A groove built from stacked helices poses a mixed chemical problem. Its floor is largely greasy and rewards close, water-excluding contact, while its rim carries charges and exposed backbone that need polar partners. A binder has to satisfy both at once. The target here is a tetratricopeptide repeat protein from Enterobacteriaceae, one of a family whose paired helices stack into curved surfaces that commonly hold other proteins.

Target sequence: CWTKGTRSVMLDTAVKDCTRAIELSEDTSGPLDSRAMVWFRLGRFEDALADLDAVLAAEPGQAASRFLRAVVLQQLRRDAEAASELKIARRITPSV

The binder is a 64-residue miniprotein with two helices facing the target.

Starting binder sequence: MSEEERKRKKYLLELLEFVVQRLKEIEEEYEESKNSGNTKDAEKELDEKMEKIYDDFEKIFAQL

A model of the two together, with the target as the first chain:
């Protein structure tokens, strides 16, 4: 689902593939992060945030997911929340 | 979505793509340095590289 999520022409199929991977997996952090990227590319910013909240609840030290969340918040003009994400990221040692 | 929002999204996607690639490079450099047997230096270099990414990202956000 990650590969499809980086190609804009396959975004509808990528959402389906990531959703299925989430339903089938015990560890959903990878597919949730990939689906959040697809949501952001589709302009579904609140859906992206929901997936990223789930990723970061399970793995708070995921730097890439933290940056993506900050980017989505900045897109929504929630600048204080985006800055808060960067402060949290600095405090937590990156795991990737 | 407005034209301004679309341009902002494109810019933010490009920024994110750069950061994700840089994170991959930093991880690879860390593993190479750690495998060379000097774990303290590898951890220090990782911390410095990560701090630079956070500083650069913060500066960009302040200008948006």
């Amino acid at each position: 689902c990650w590969t499809k999520g980086t190609r804009s022409v396959m975004l509808d199929t990528a959402v389906k593939d990531c959703t299925r991977a989430i339903e089938l997996s015990e560890d959903t952090s990878g597919p949730l992060d990939s689906r959040a990227m697809v949501w952001f590319r589709l302009g579904r910013f609140e859906d992206a945030l929901a997936d990223l909240d789930a990723v970061l609840a399970a793995e708070p030290g995921q730097a890439a997911s933290r940056f993506l969340r900050a980017v989505v918040l900045q897109q929504l003009r929630r600048d204080a929340e985006a800055a808060s994400e960067l402060k949290i990221a600095r405090r937590i040692t990156p795991s990737v | 979505m407005s034209e301004e929002e679309r341009k902002r999204k494109k810019y933010l996607l490009e920024l994110l793509e750069f950061v994700v690639q840089r994170l991959k490079e930093i991880e690879e450099e860390y593993e190479e340095s750690k495998n060379s047997g000097n774990t303290k230096d590898a951890e220090k270099e990782l911390d410095e590289k990560m701090e630079k990414i956070y500083d650069d990202f913060e500066k960009i956000f302040a200008q948006l």

On the target, Ala63, Ala64, Phe67, Val71 and Leu86 form much of the greasy floor. Asp33 and Arg90 supply opposite charges, and the stretch from Ile92 to Val96 forms an edge with accessible backbone. Every structure and verdict below is a model's computed opinion of the interface; none comes from a laboratory measurement. Each candidate is compared with the parent sequence, the best design so far, which changes only when a candidate is predicted to surpass it.

## Candidate 1: R8V

Consider R8V, near the start of binder helix 1. Relative to the parent sequence, the predicted affinity for the target is lowered. Arg8 hydrogen-bonds through its side chain to the backbone of target Gln74 and lies against target Arg77, despite their like charges. Val8 only grazes Gln75. Backbone hydrogen bonds from binder Glu5 and Lys9 to Gln75 also vanish, as does Leu12's contact with Gln74. Valine's inability to hydrogen-bond through its side chain probably contributes. The parent stays.

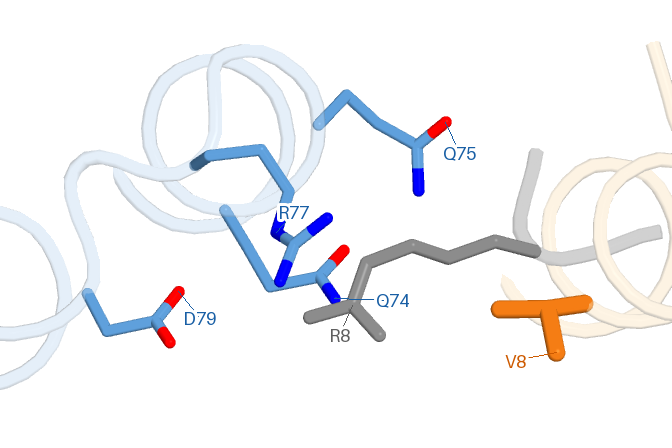
Close-up of R8V, with the old side chain in gray, the new one in orange and target residues, including Gln74, Gln75 and Arg77, in blue. Each close-up shows one of several predicted models, with close polar atoms joined by dashes; the text goes by what most predictions agree on, which may be fewer bonds.

## Candidate 2: E5D/E27R/E58D

When E5D/E27R/E58D is modeled, the complex is strongly destabilized, and the binder can no longer be placed with certainty. In the parent, Glu5 hydrogen-bonds through its backbone to target Gln75, Glu27 rests on Val96, and Glu58 forms a salt bridge with Arg90. Two substitutions shorten an acid and one reverses a charge, but the combined result cannot say which matters. The parent stays.

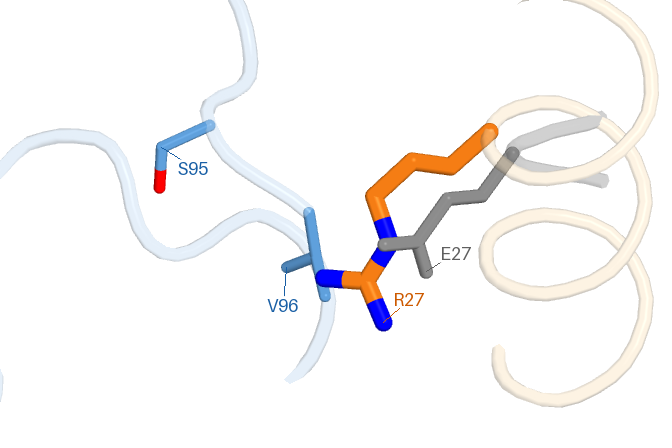
Close-up of E27R, laid onto the earlier design's pose, near target Ser95 and Val96.

## Candidate 3: M1F/F57H/L64Q

If M1F/F57H/L64Q is engineered into this binder, the target is predicted to find it a far looser partner. Parent Met1 touches target Phe45, Phe57 fills a space between Phe67, Val71 and Leu86, and Leu64 covers Gln74. No reliable arrangement emerges for the variant. Placing more polar histidine and glutamine where greasy side chains sat may hurt, though the three effects remain entangled. The parent stays.

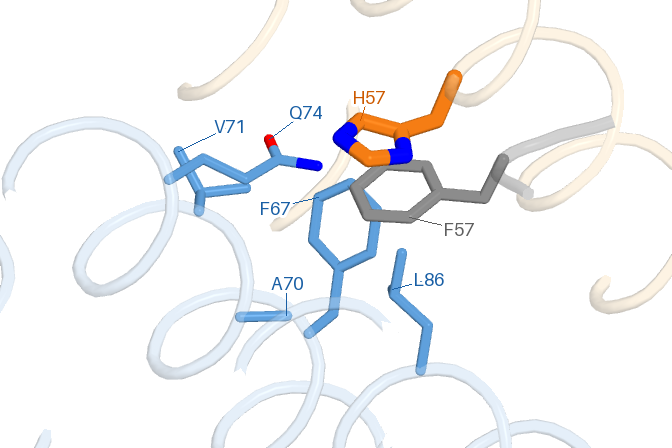
Close-up of F57H among target residues Phe67, Val71 and Leu86.

## Candidate 4: E51M

According to the prediction, E51M, on helix 2, makes the binder better at holding the target. Glu51 forms a salt bridge with target Arg90, whereas Met51 makes only slight contact there. The pose shifts: Leu13 gains Gln75, and Glu17 gains Met37 and Arg41, while Glu5 loses its backbone hydrogen bond to Gln75 and Lys9 its contact with Phe40. Binder Asp55 and Glu58 also pair with Arg90 in the parent, so Glu51 may be dispensable. That does not fully explain the gain. E51M is carried forward.

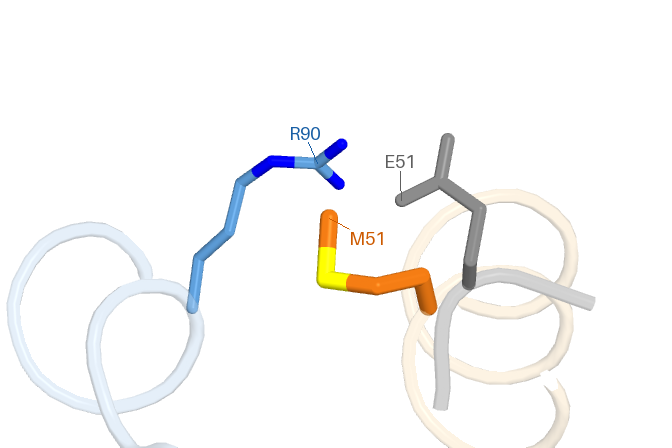
Close-up of E51M beside target Arg90, with the old binder laid onto the new pose.

## Candidate 5: K24L/Y30M/M50E

Should K24L/Y30M/M50E be made, recognition of the target is expected to deteriorate greatly. Lys24 pairs with target Asp33 and touches Ala64; Leu24 keeps Ala64 and adds Trp2, but cannot form the salt bridge. Tyr30 hydrogen-bonds through its side chain to the backbone of Pro94 and covers Pro94 and Ser95, while Met50 also covers Pro94. Met30 and Glu50 hold no lasting contact. Lost polar pairing is a plausible cause, but the shares cannot be separated. The parent, with E51M, stays.

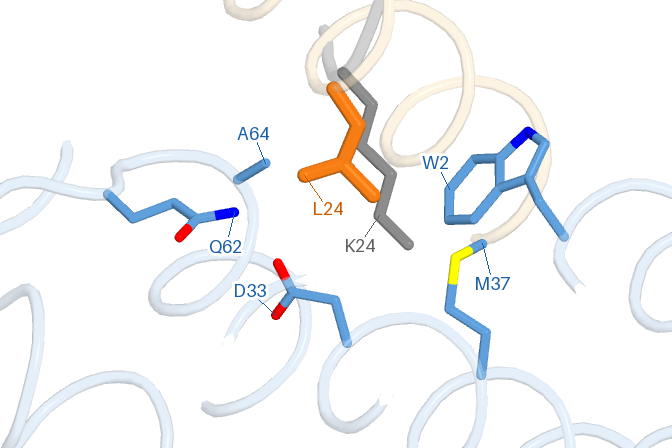
Close-up of K24L near target Trp2, Asp33 and Ala64.

## Candidate 6: K9H/K24M/L46F

If K9H/K24M/L46F is made, the binder is predicted to bind the target worse. His9 gains much: a side-chain hydrogen bond to the backbone of target Phe40, contacts with Phe40, Arg41 and Phe45, and a backbone hydrogen bond to Gln75, which Lys9 only brushed. Phe46 adds a slight touch on Thr93. Met24, however, loses both Asp33 and Ala64, and in the shifted pose Leu16 leaves Val71. The missing charge pair at position 24 may outweigh the gains, though no single substitution is isolated. The parent stays.

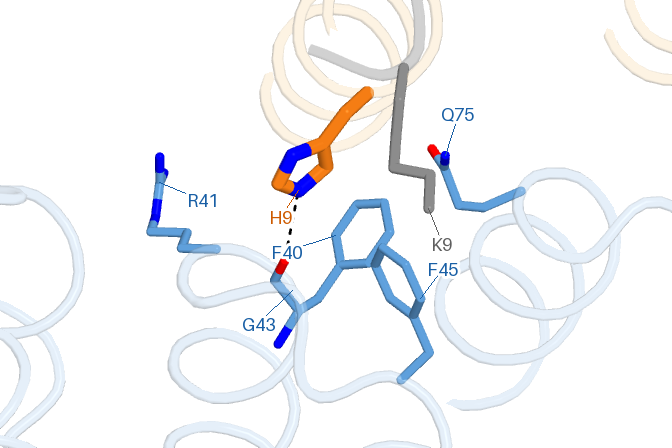
Close-up of K9H near target Phe40, Arg41, Phe45 and Gln75, with the old binder laid onto the new pose.

## Candidate 7: F61W

Consider F61W, near the end of helix 2. Relative to the parent sequence, the predicted affinity is greatly lowered. Phe61 nestles among target Ala70, Val71, Gln74 and Leu86. Tryptophan is also aromatic, yet the model finds no dependable placement for the complex. Its larger size may be too much for this space. The parent stays.

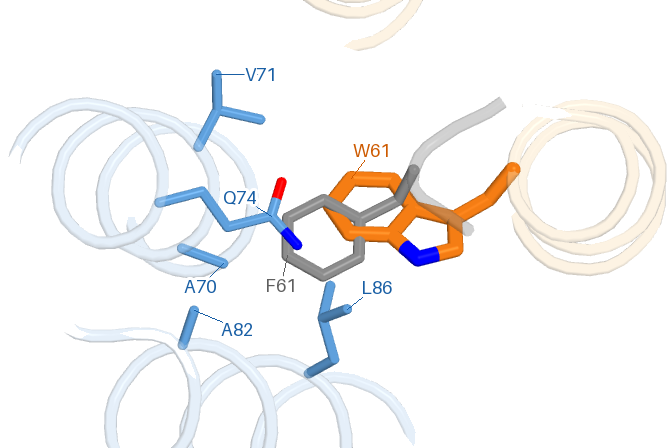
Close-up of F61W near target Ala70, Val71, Gln74 and Leu86.

## Candidate 8: F61D

When F61D is modeled, the complex is strongly destabilized. The same target residues, Ala70, Val71, Gln74 and Leu86, lose their phenylalanine partner, and the new pose is too uncertain to read. A small, charged side chain is probably a poor match for so greasy a setting. The parent stays.

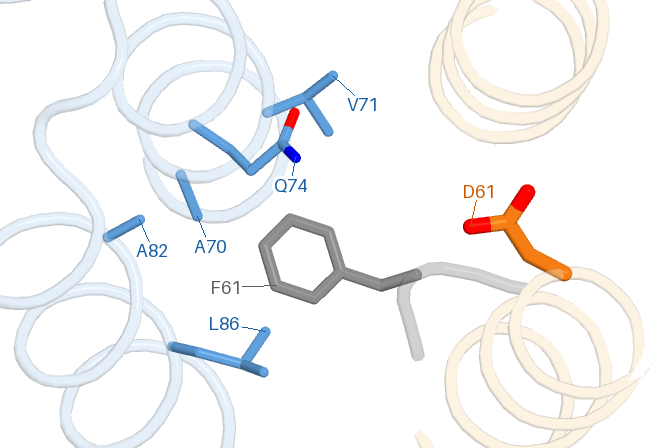
Close-up of F61D, laid onto the earlier design's pose, near target Ala70, Val71, Gln74 and Leu86.

## Candidate 9: E58K

If E58K is engineered into helix 2, the target is predicted to find the binder a far looser partner. Glu58 both lies against target Arg90 and forms a salt bridge with it. Lysine would bring a positive charge toward another, which likely explains the loss, although the variant's own pose is unreliable. The parent stays.

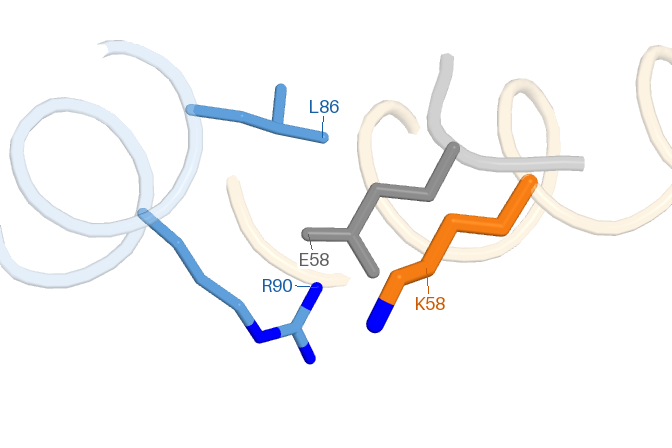
Close-up of E58K, laid onto the earlier design's pose, near target Leu86 and Arg90.

## Candidate 10: E17I/L23F/F57Q

According to the prediction, E17I/L23F/F57Q makes the binder much worse at holding the target. Parent Glu17 touches target Met37 and forms a salt bridge with Arg41; Leu23 covers Ala63, Ala64 and Phe67; Phe57 meets Phe67, Val71 and Leu86. None of the replacements can be placed securely. Polar glutamine is a doubtful substitute for buried phenylalanine, but the blame cannot be divided. The parent stays.

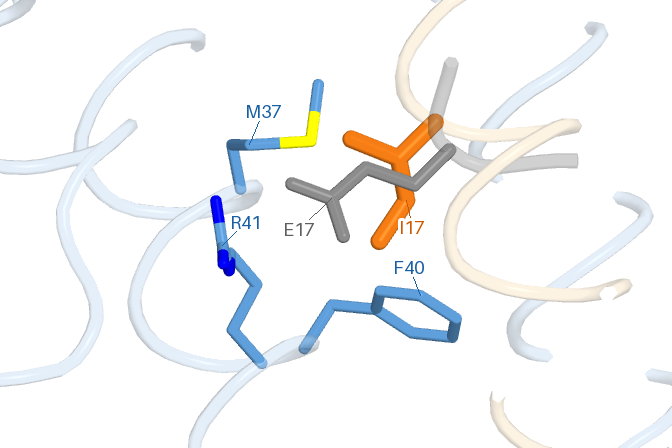
Close-up of E17I near target Met37, Phe40 and Arg41.

## Candidate 11: Y54F

Should Y54F be made on helix 2, recognition of the target is expected to deteriorate greatly. Tyr54 lies against target Ala63, Phe67 and Arg90, and its side chain hydrogen-bonds to the backbone of Ile92. Phe54 keeps Phe67 and Arg90 and gains Thr93, but loses that hydrogen bond. Tyr30 also loses its hydrogen bond and contact at Pro94. As the only substitution, it points to the missing hydroxyl as the likely cause. The parent stays.

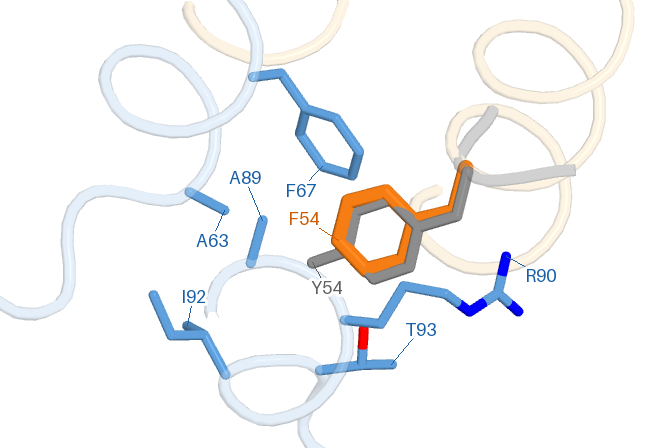
Close-up of Y54F near target Phe67, Arg90, Ile92 and Thr93.

## Candidate 12: K9Y/Q21N/Y30M

If K9Y/Q21N/Y30M is made, the binder is predicted to bind the target far worse. Parent Lys9 merely brushes target Gln75, Gln21 rests on Met37, and Tyr30 covers Pro94 and Ser95 while hydrogen-bonding to the backbone of Pro94. The variant has no trustworthy pose. Methionine cannot replace tyrosine's side-chain hydrogen bond, which may matter here, but the other two substitutions cloud the inference. The parent stays.

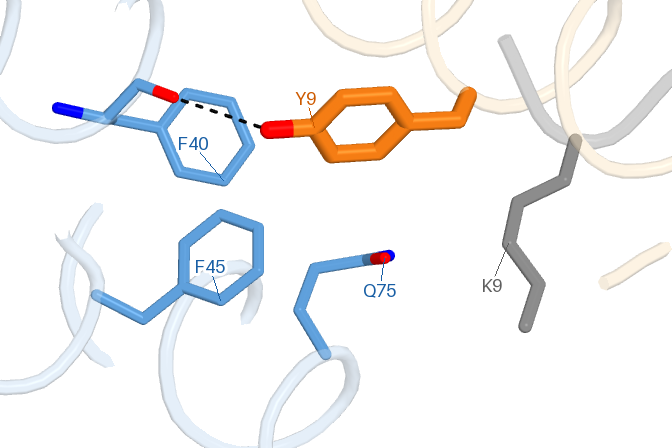
Close-up of K9Y near target Phe40, Phe45 and Gln75.

## Candidate 13: E58R

Consider E58R. Relative to the parent sequence, the predicted affinity is greatly lowered. Glu58 again gives up its contact and salt bridge with target Arg90, and the complex cannot be placed reliably. Arginine facing arginine probably repels, the same inference that fits lysine at this position. The parent stays.

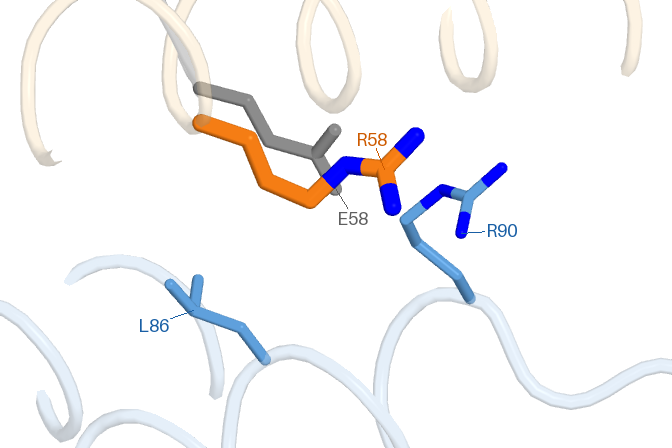
Close-up of E58R near target Leu86 and Arg90.

## Candidate 14: E17G/V19L/D47R

When E17G/V19L/D47R is modeled, the complex is stabilized. Gly17 retains only faint contact with target Met37, Phe40 and Arg41, giving up Glu17's salt bridge with Arg41. Position 19 has no steady contact before or after, and position 47 trades a light touch on Pro94 and Ser95 for one on Thr93. Val20 gains Phe67. These contacts do not clearly explain the improvement, nor can it be assigned to one substitution. All three are carried forward.

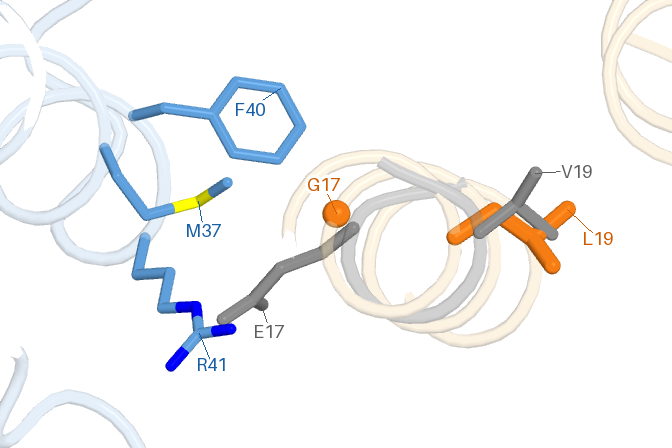
Close-up of E17G and V19L near target Met37, Phe40 and Arg41.

## Candidate 15: D41G

If D41G is engineered into this binder, near the start of helix 2, the target is predicted to find it an essentially unchanged partner. Neither Asp41 nor Gly41 makes steady contact with the target, which fits the result. Gln21 gains a contact with target Thr6, without evident benefit. The parent, now with E51M and E17G/V19L/D47R, stays.

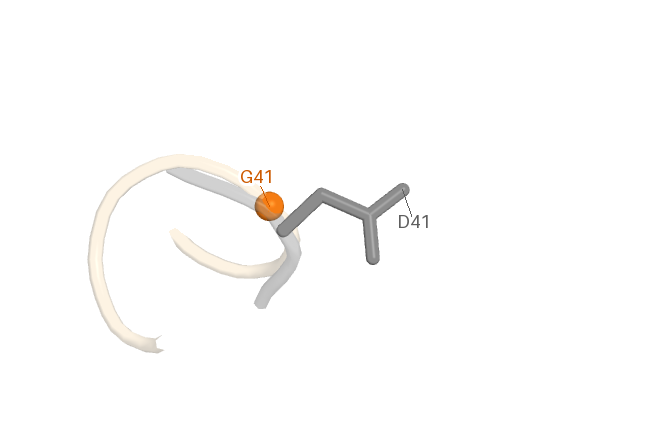
Close-up of D41G, with no target residue close enough to be drawn.

## Candidate 16: F57L

According to the prediction, F57L makes the binder worse at holding the target. Phe57 reaches target Phe67, Val71 and Leu86; Leu57 keeps only Phe67. Elsewhere, Val20 loses Phe67, Tyr30 loses Pro94, and Tyr54 exchanges Arg90 for Thr93. Leucine is greasy but smaller and not aromatic, so it probably fills the space less well. The parent stays.

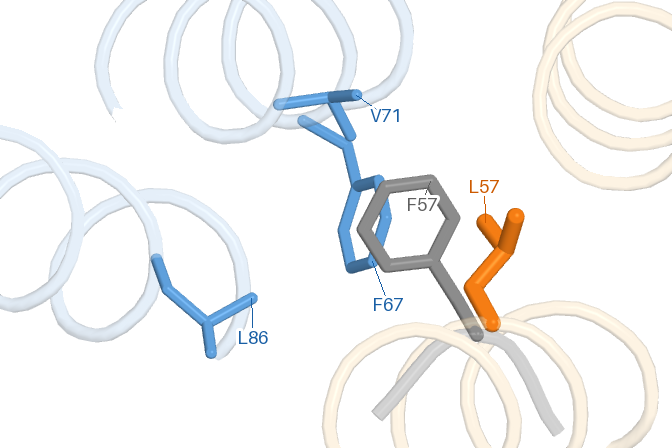
Close-up of F57L among target residues Phe67, Val71 and Leu86.

## Candidate 17: L23I

Should L23I be made on helix 1, recognition of the target is expected to improve. Both side chains cover target Ala63, Ala64 and Phe67, and binder Glu27 gains contact with Ala63. Isoleucine preserves the greasy character and differs mainly in shape, which may suit the site slightly better; the contacts offer little further explanation. L23I is carried forward.

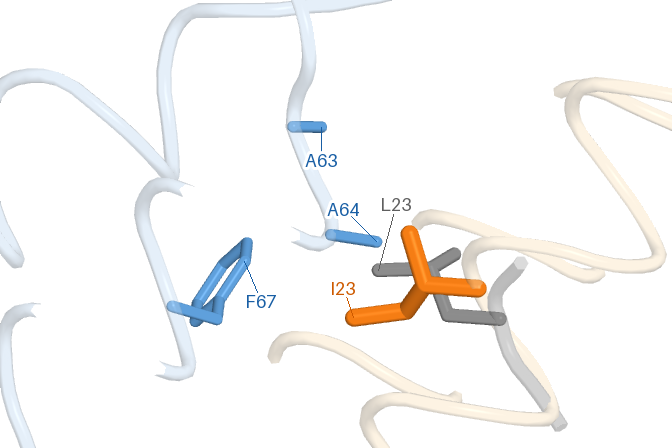
Close-up of L23I near target Ala63, Ala64 and Phe67.

## Candidate 18: M50L

If M50L is made, the binder is predicted to bind the target about equally well. Met50 and Leu50 both rest on target Pro94. Two greasy side chains of similar size plausibly do the same job. The parent stays.

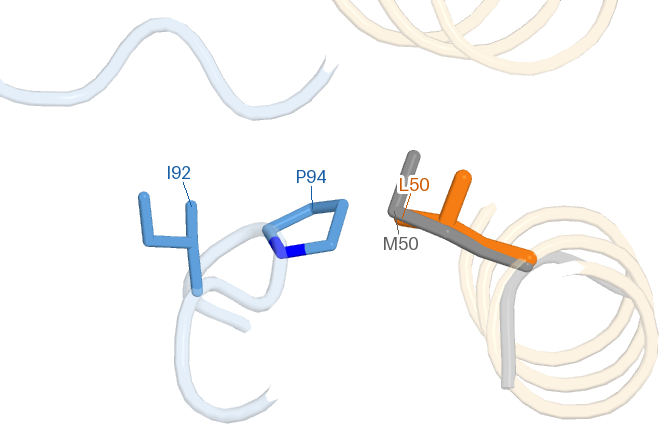
Close-up of M50L near target Ile92 and Pro94.

## Candidate 19: Q21M/E25S/N35R

Consider Q21M/E25S/N35R. Relative to the parent sequence, the predicted affinity is neither clearly raised nor lowered. Gln21 lies against target Trp2; Met21 keeps that contact and adds Met37. Positions 25 and 35 have no steady contact before or after. The extra greasy contact apparently counts for little, unless another substitution offsets it. The parent stays.

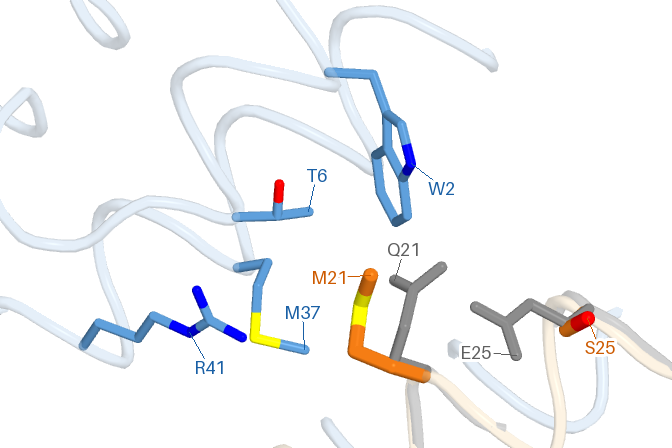
Close-up of Q21M and E25S near target Trp2, Thr6, Met37 and Arg41.

## The resulting binder and its lessons

The best design combines E51M, E17G/V19L/D47R and L23I. It is predicted to bind far better than the starting sequence, with a confidently modeled interface.

Final binder sequence: MSEEERKRKKYLLELLGFLVQRIKEIEEEYEESKNSGNTKDAEKELREKMMKIYDDFEKIFAQL

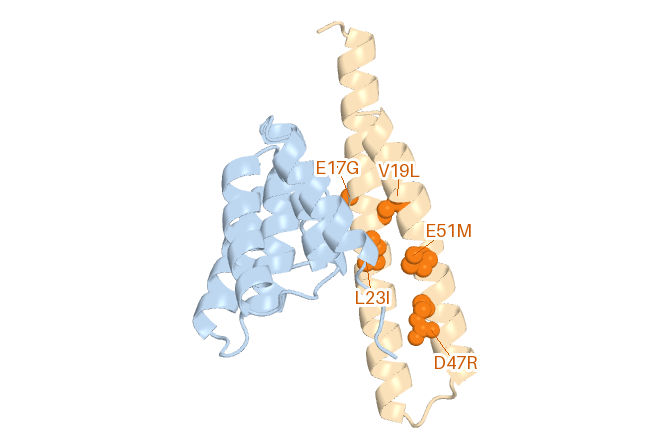
The whole final complex, with the target in pale blue, the binder in pale orange and side chains that differ from the start as orange spheres.

The predictions favor a greasy core with precise polar contacts around it. On helix 2, Phe57 and Phe61 face the target's Val71 and Leu86. Leucine at 57 is predicted to be worse, and tryptophan or aspartate at 61 far worse, so phenylalanine is the favored choice at both. On helix 1, position 23 wants a greasy side chain against Ala63, Ala64 and Phe67, with isoleucine preferred to leucine.

Around that core, Glu58 should stay acidic opposite target Arg90, since both positive replacements are predicted to fail badly. Tyr54 needs its hydroxyl as well as its ring. Lys24, which pairs with Asp33, and Tyr30, at the Pro94 and Ser95 edge, also seem worth keeping, though they were changed only alongside other residues.

Not every charge pair earns its place: Glu51's bridge to Arg90 is predicted to be expendable. Glu17's bridge to Arg41 may be too, but its replacement came with two others. Position 50 accepts methionine or leucine against Pro94, and position 41, away from the target, tolerates glycine.

The predictions therefore advise against putting positive charge beside Arg90, polar or oversized groups in the phenylalanine sites, or a side chain at 54 that cannot hydrogen-bond. They also caution against counting contacts alone, because some gains arrive with few new ones.